Variants of a minibinder against a carrier domain-containing protein

The target, a carrier domain-containing protein from Actinomycetaceae: MGISIAEMLGYDLSDEQPEESSSESVSENSDADEVEAAVVSALLDESMVEAQDFRSDMSLVDDFDLDEIGLYAVIAAVEQDLKISLKDGDVAQLQTLEDLVALARETRS

The starting design, a minibinder of 69 residues: SPRMERMRRQMFRVVRLLYAALRDFKQGRISRGELERRIREIYRMVRQFPPAQQRRLRQFIRRQVARYQ

Predicted structure:
Amino acid sequence: MGISIAEMLGYDLSDEQPEESSSESVSENSDADEVEAAVVSALLDESMVEAQDFRSDMSLVDDFDLDEIGLYAVIAAVEQDLKISLKDGDVAQLQTLEDLVALARETRS
Amino acid sequence: SPRMERMRRQMFRVVRLLYAALRDFKQGRISRGELERRIREIYRMVRQFPPAQQRRLRQFIRRQVARYQ
């Protein structure tokens, strides 16, 4: 007969507490994660690089192998996802993934 | 060079206009007819580029539009 004493007494609350508590803090970084997620998603769409190989210091042109149109597509996708407009002069100075994340974050705030 | 920078800015404007039109259509903010009108305007801008850039931009536009079919 299937019901344990732990289930009757609500013991399941104590069995799972350590794992459940650690997952609740993820939302504190949601703005930073959202910006990075938009950049990563755009780069996955426009390049051949797999997500597990991404590094923050990777060059948009050299490591992601983006030509001019590919770079502009990444920027435009990020702008649409985050509802921002990056200045042309700032876009011209971008070199790396982390540069784009930083610029997008600065533009949102 | 100033001429090359101007061309790059115009290419960027083409790409931005395309993404904005596709997003507006996906969100139901514009009709299919209005999307088609905006894409015709984008193709008019593309005609002002050198032939190699025209070919690459047209190919890019076709790929992006196909994603919404």

The site is mostly helical. Target residues I69, Y72, A73, I75, A76, A77 and V91 form a largely nonpolar patch, bordered by acidic residues that include D45, E46, D67, E68, E79 and D88. All structures and binding effects here are model predictions, and experiments might show something different.

The starting binder meets this site with its first and third helices. M11, F12, V15 and Y19 on helix 1 cover the patch together with L57 and F60 on helix 3, while R8, R16, R23 and R67 pair with acids around it. Each trial makes one mutation in the running best, which at first is the starting design.

Trial 1 is L57P. With it in place, the binder is predicted to bind the target far worse. L57 lies in helix 3 against target I69, and the proline variant has no reliable placement on the target. Proline lacks the backbone NH that a helix uses for hydrogen bonding, so the mutation probably distorts helix 3 as well as removing a nonpolar contact. L57 stays.

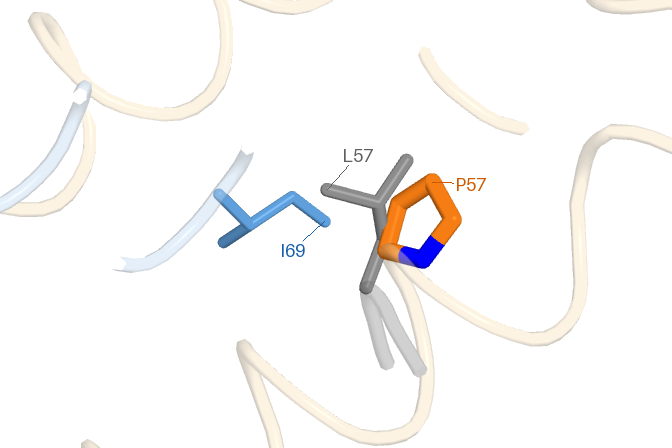
L57P beside target I69, with the old side chain in gray, the new one in orange and the target's residues in blue. Only one of the repeated predictions is pictured each time, with dashes for its possible hydrogen bonds; the text follows the consensus of the predictions, so the two can differ.

Trial 2 is F12I, and the modelled complex seems much more loosely bound. The F12 ring reaches from helix 1 to target Y72, I75 and V91. With isoleucine, the binder's position becomes uncertain. Isoleucine is still hydrophobic, but it is shorter and branches close to the backbone, so it likely cannot fill the space the flat ring occupies. F12 is kept.

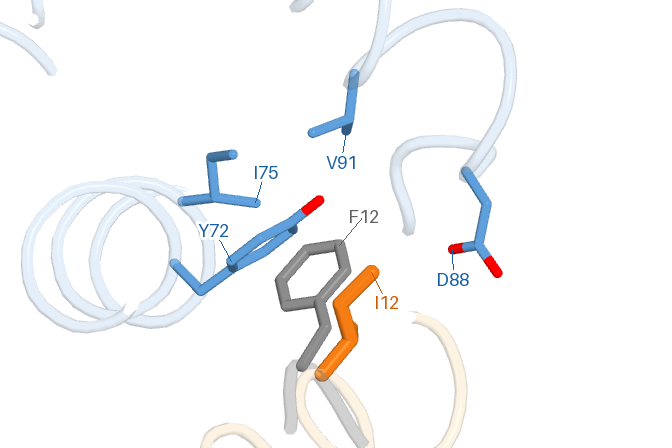
F12I among target Y72, I75, D88 and V91.

Trial 3 makes I39V, and recognition of the target is expected to improve. Position 39 is in helix 2, where neither side chain keeps up a contact with the target. Elsewhere, binder R67 gains a salt bridge with target D45. Losing a methylene group may let the helices settle differently, though the contacts do not show how the two changes are linked. The I39V variant becomes the running best.

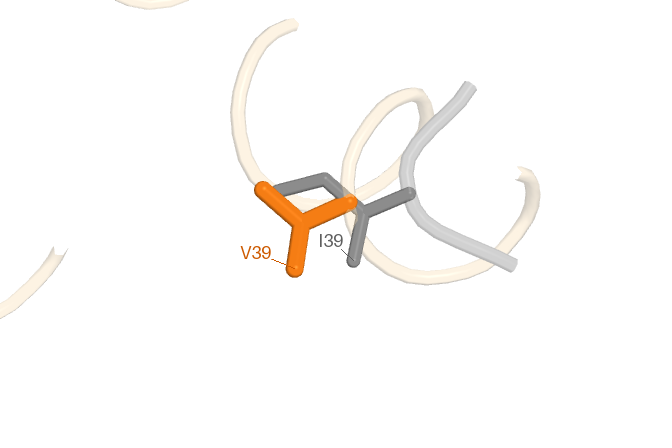
I39V, with no target residue near enough to be drawn.

Trial 4 looks at R67L. Predicted call: greatly reduces binding. R67, near the end of helix 3, forms a salt bridge with target D45, whereas leucine finds no lasting partner. Leucine suits a helix, so the likelier cost is the missing positive charge next to target D45 and E46. The running best keeps R67.

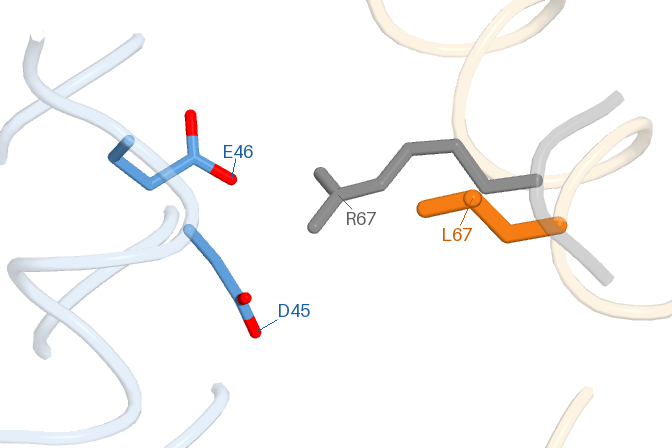
R67L near target D45 and E46.

Trial 5 puts F60W in place, and the binder is predicted to bind worse. F60 on helix 3 rests against target I69 and A73. Tryptophan keeps these contacts and adds a hydrogen bond to target E46, so the contacts alone do not explain the decline. One possibility is that the larger ring crowds the space between helix 3 and the target. The mutation is dropped.

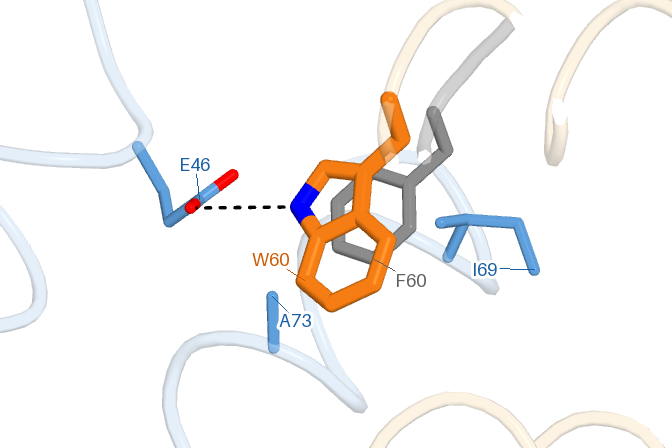
F60W with target E46, I69 and A73.

With R16Y in trial 6, the computed complex seems far more loosely bound. R16 on helix 1 forms salt bridges with target E79 and D88 and a hydrogen bond to the backbone of target L86. The tyrosine variant yields no dependable binding arrangement. Tyrosine can donate a hydrogen bond, but its rigid, neutral ring is probably a poor substitute for a charged group that spans these partners. R16 stays.

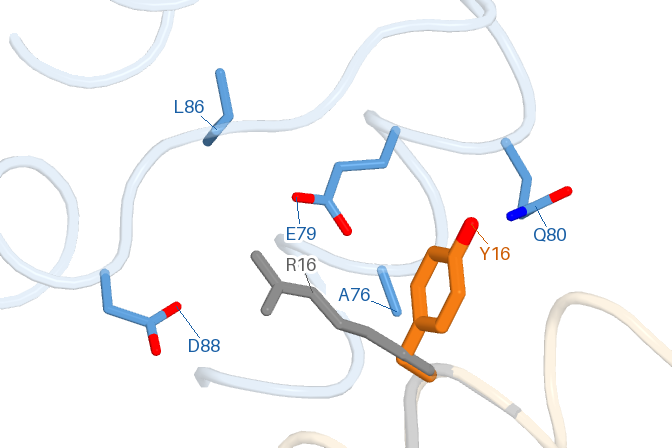
R16Y, laid onto the earlier design's pose, with target A76, E79, Q80, L86 and D88.

Trial 7 makes R67N, and recognition is predicted to deteriorate sharply. The salt bridge to target D45 disappears, and asparagine makes no stable contact in its place. It is polar, but apparently lacks the charge or reach to engage this acidic edge. The running best is unchanged.

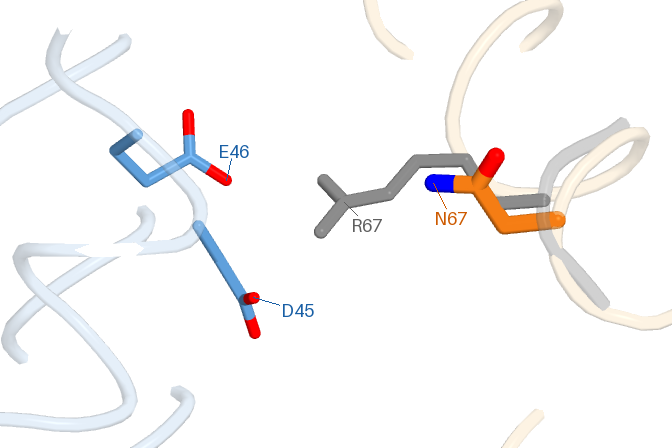
R67N near target D45 and E46.

Trial 8 looks at R16T. Predicted call: a large loss of binding. Arginine's links to target E79, D88 and L86 give way to a complex that cannot be modelled with confidence. Threonine is short and uncharged, so it is unlikely to span those residues, and its branching is also unfavorable in a helix. R16 is retained.

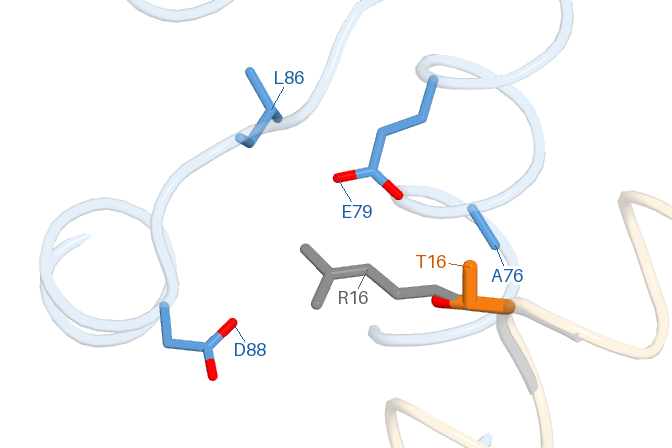
R16T, laid onto the earlier design's pose, with target A76, E79, L86 and D88.

Trial 9 is R67Q, with which the binder is expected to bind far worse. Glutamine holds no consistent contact where arginine pairs with target D45. It is longer than asparagine and can also donate hydrogen bonds, which suggests that a neutral amide is not enough even with added reach. R67 stays.

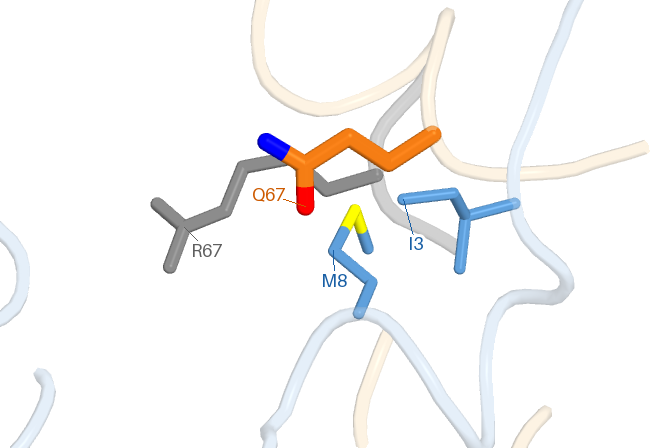
R67Q, with the old binder laid onto the new pose and target I3 and M8 drawn.

With R16G in trial 10, the modelled complex seems much less tightly bound. Glycine has no side chain to offer target E79, D88 or L86, and the variant has no well-defined position on the target. It may also loosen helix 1. Since tyrosine and threonine fare badly too, loss of arginine's charged, hydrogen-bonding tip is the simplest shared explanation. The mutation is set aside.

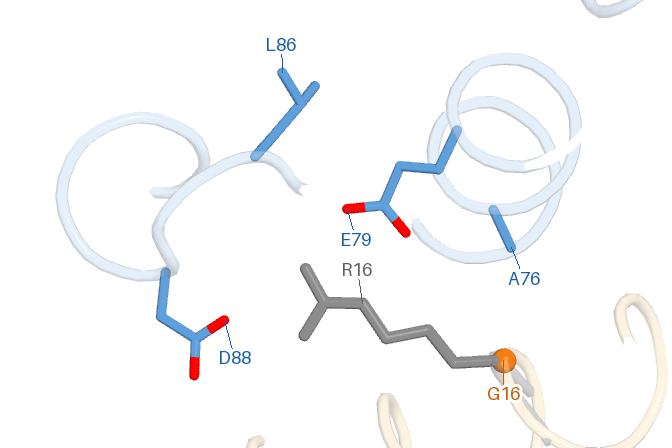
R16G, laid onto the earlier design's pose, with target A76, E79, L86 and D88.

Trial 11 makes R8H, and predicted recognition continues about unaltered. R8, early in helix 1, lies against target E68 and forms a salt bridge with it. Histidine only grazes target E68 and Y72. This salt bridge therefore seems to contribute little, perhaps because water competes well for charges at the rim of an interface. With no clear gain, the running best keeps R8.

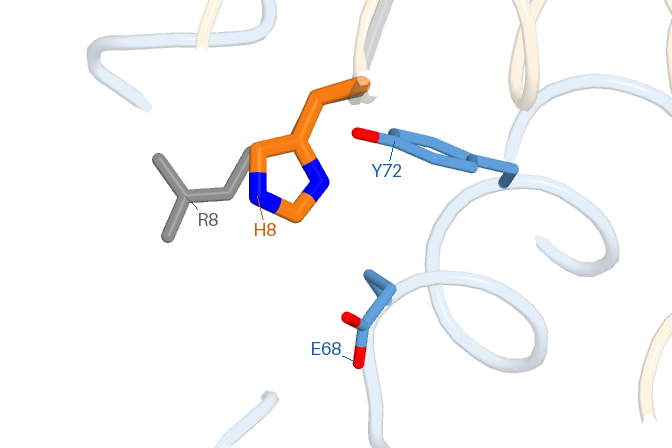
R8H, with the old binder laid onto the new pose, beside target E68 and Y72.

Trial 12 looks at R9P. Predicted call: reduces binding. R9 only brushes target D88, and proline has no persistent target contact. Little is lost directly, so the cost more plausibly comes from proline disturbing helix 1 about a turn before binder F12. R9 stays.

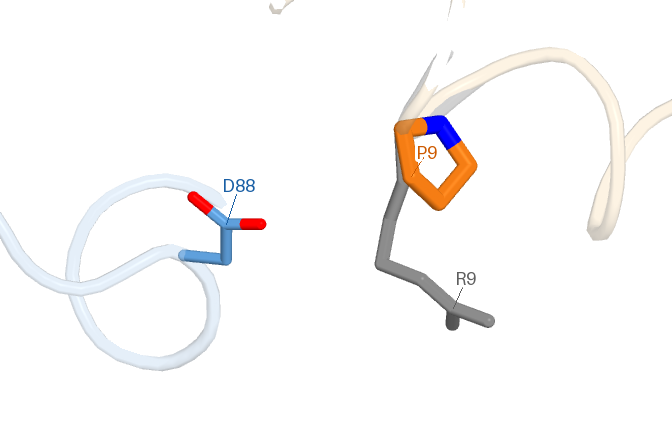
R9P near target D88.

Trial 13 puts F12Y in place, and the binder is predicted to bind far worse. Phenylalanine nestles among target Y72, I75 and V91, while the tyrosine variant cannot be placed reliably. The only addition is a hydroxyl, which may find neither room nor a suitable hydrogen bond there. Taken with F12I, this suggests a pocket that is selective for both shape and nonpolar character. F12 is kept.

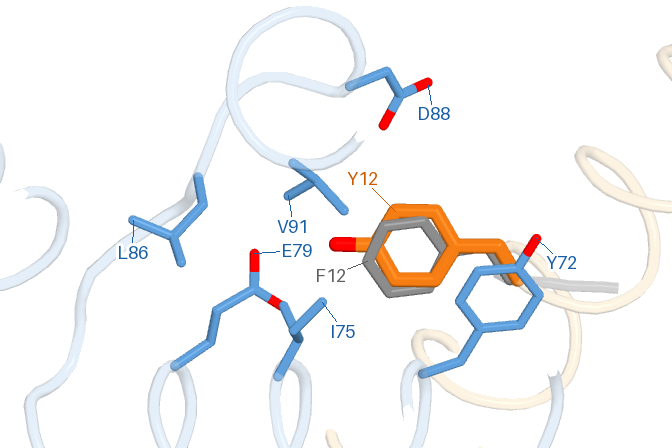
F12Y among target Y72, I75, E79, L86, D88 and V91.

With R67A in trial 14, the computed complex seems far more loosely bound. Alanine gives up the salt bridge to target D45 and makes no regular contact of its own. Being small and helix-friendly, it is unlikely to clash or bend the backbone. Leucine, asparagine, glutamine and alanine all lack arginine's charge, which is the probable common cause. R67 remains.

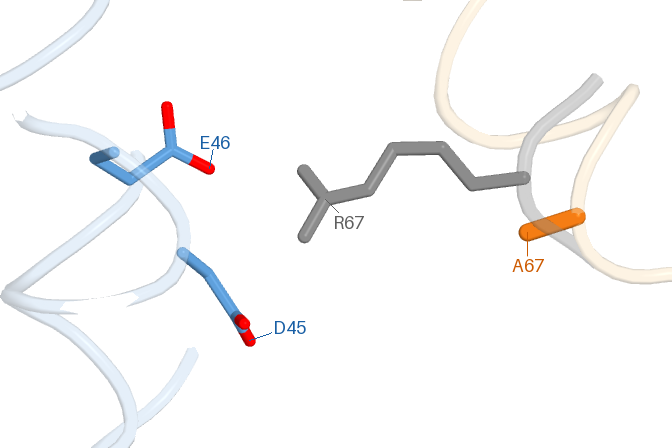
R67A near target D45 and E46.

Trial 15 makes R23A, and recognition is predicted to improve greatly. In the running best, R23 on helix 1 leans on target Q80, without the salt bridge to target D81 seen in the starting design. Alanine keeps the Q80 contact, so the contacts leave the gain unexplained. A small residue may steady the helix and spare the cost of confining a long, flexible side chain. R23A joins I39V in the running best.

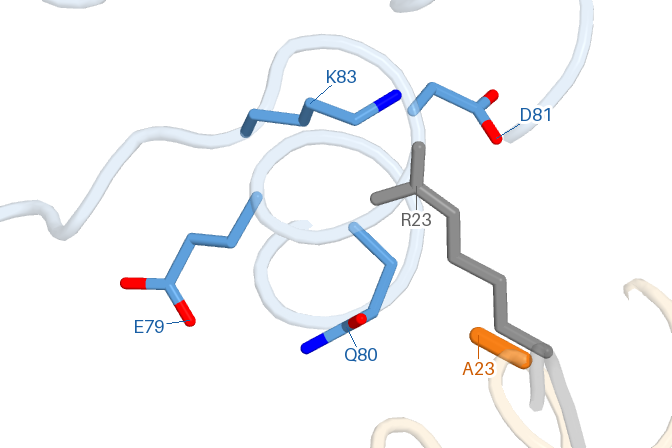
R23A with target E79, Q80, D81 and K83.

Trial 16 looks at F60L. Predicted call: enhances binding. Phenylalanine touches target I69 and A73, and leucine keeps only A73, but other contacts along helix 3 shift. Binder R56 now lies against target D67, and binder R63 gains a hydrogen bond to the backbone of target D45 and a salt bridge with target E46. Binder R67 loses its salt bridge with E46. A smaller side chain may let the helix settle toward these acids, which would also fit the poorer result with tryptophan. F60L is carried forward.

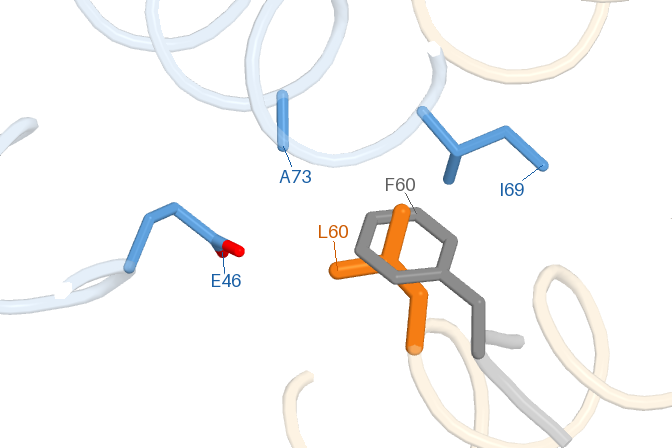
F60L with target E46, I69 and A73.

Trial 17 puts L57F in place, and the binder is predicted to bind about the same. Phenylalanine rests on target I69 as leucine does, and binder Q53 also comes into contact with I69. The position seems to accept either hydrophobic side chain, consistent with the proline result being mainly a backbone effect. The running best keeps L57.

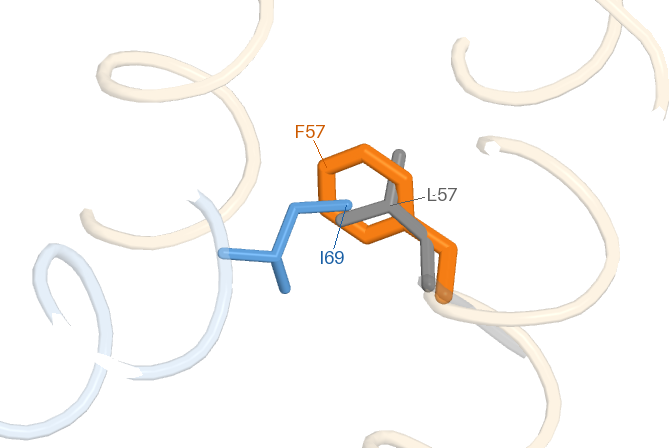
L57F beside target I69.

With A20V in trial 18, the modelled complex seems about as tightly bound. Alanine and valine at this helix 1 position both make only glancing contact with target Q80, so the extra bulk apparently finds nothing useful to cover. A20 stays.

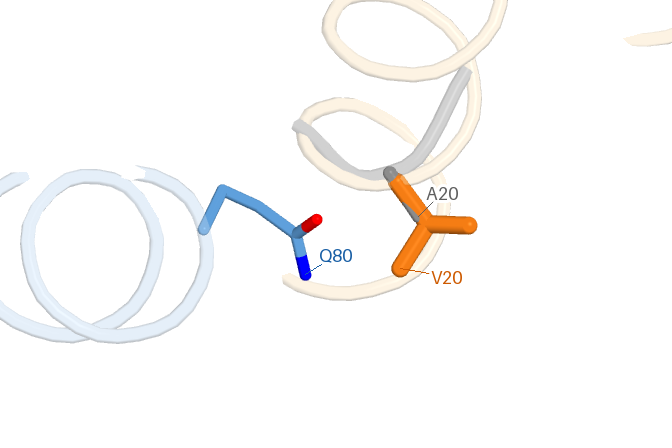
A20V beside target Q80.

The best design overall carries R23A, I39V and F60L. It is predicted to bind far better than the start, and its interface is modelled with confidence.

Its sequence: SPRMERMRRQMFRVVRLLYAALADFKQGRISRGELERRVREIYRMVRQFPPAQQRRLRQLIRRQVARYQ

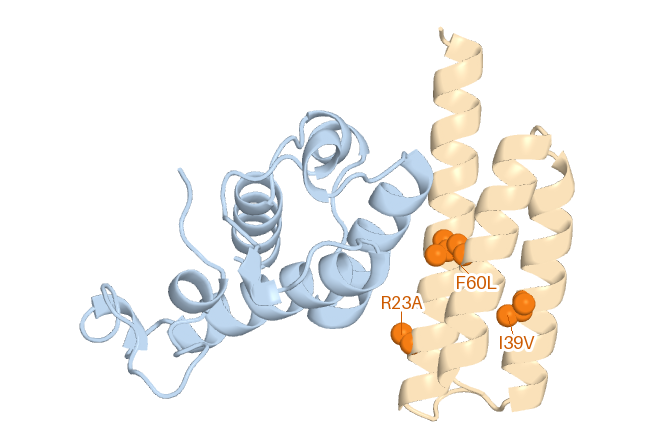
The whole final complex, with the target in pale blue, the binder in pale orange and the side chains that differ from the start as orange spheres.

Against this target, the predictions favor a nonpolar helical face flanked by well-placed arginines. On helix 1 they favor phenylalanine at 12, fitted against target Y72, I75, D88 and V91, and arginine at 16, joining target E79, D88 and the L86 backbone. On helix 3 they favor arginine at 67, facing target D45. Every replacement tried at these positions brings a large predicted loss. Binder M11, V15 and Y19 cover the rest of the patch, and R56, R63 and Q64 meet its acidic border, though no trial tests them individually.

Elsewhere the predictions favor modest size: alanine at 23 against target Q80, leucine at 60 over target A73, and valine at 39 away from the interface. They tolerate histidine at 8, valine at 20 and phenylalanine at 57 without clear benefit. They argue against proline in the contacting helices, tryptophan at 60, even conservative changes at 12, and neutral side chains at 16 or 67.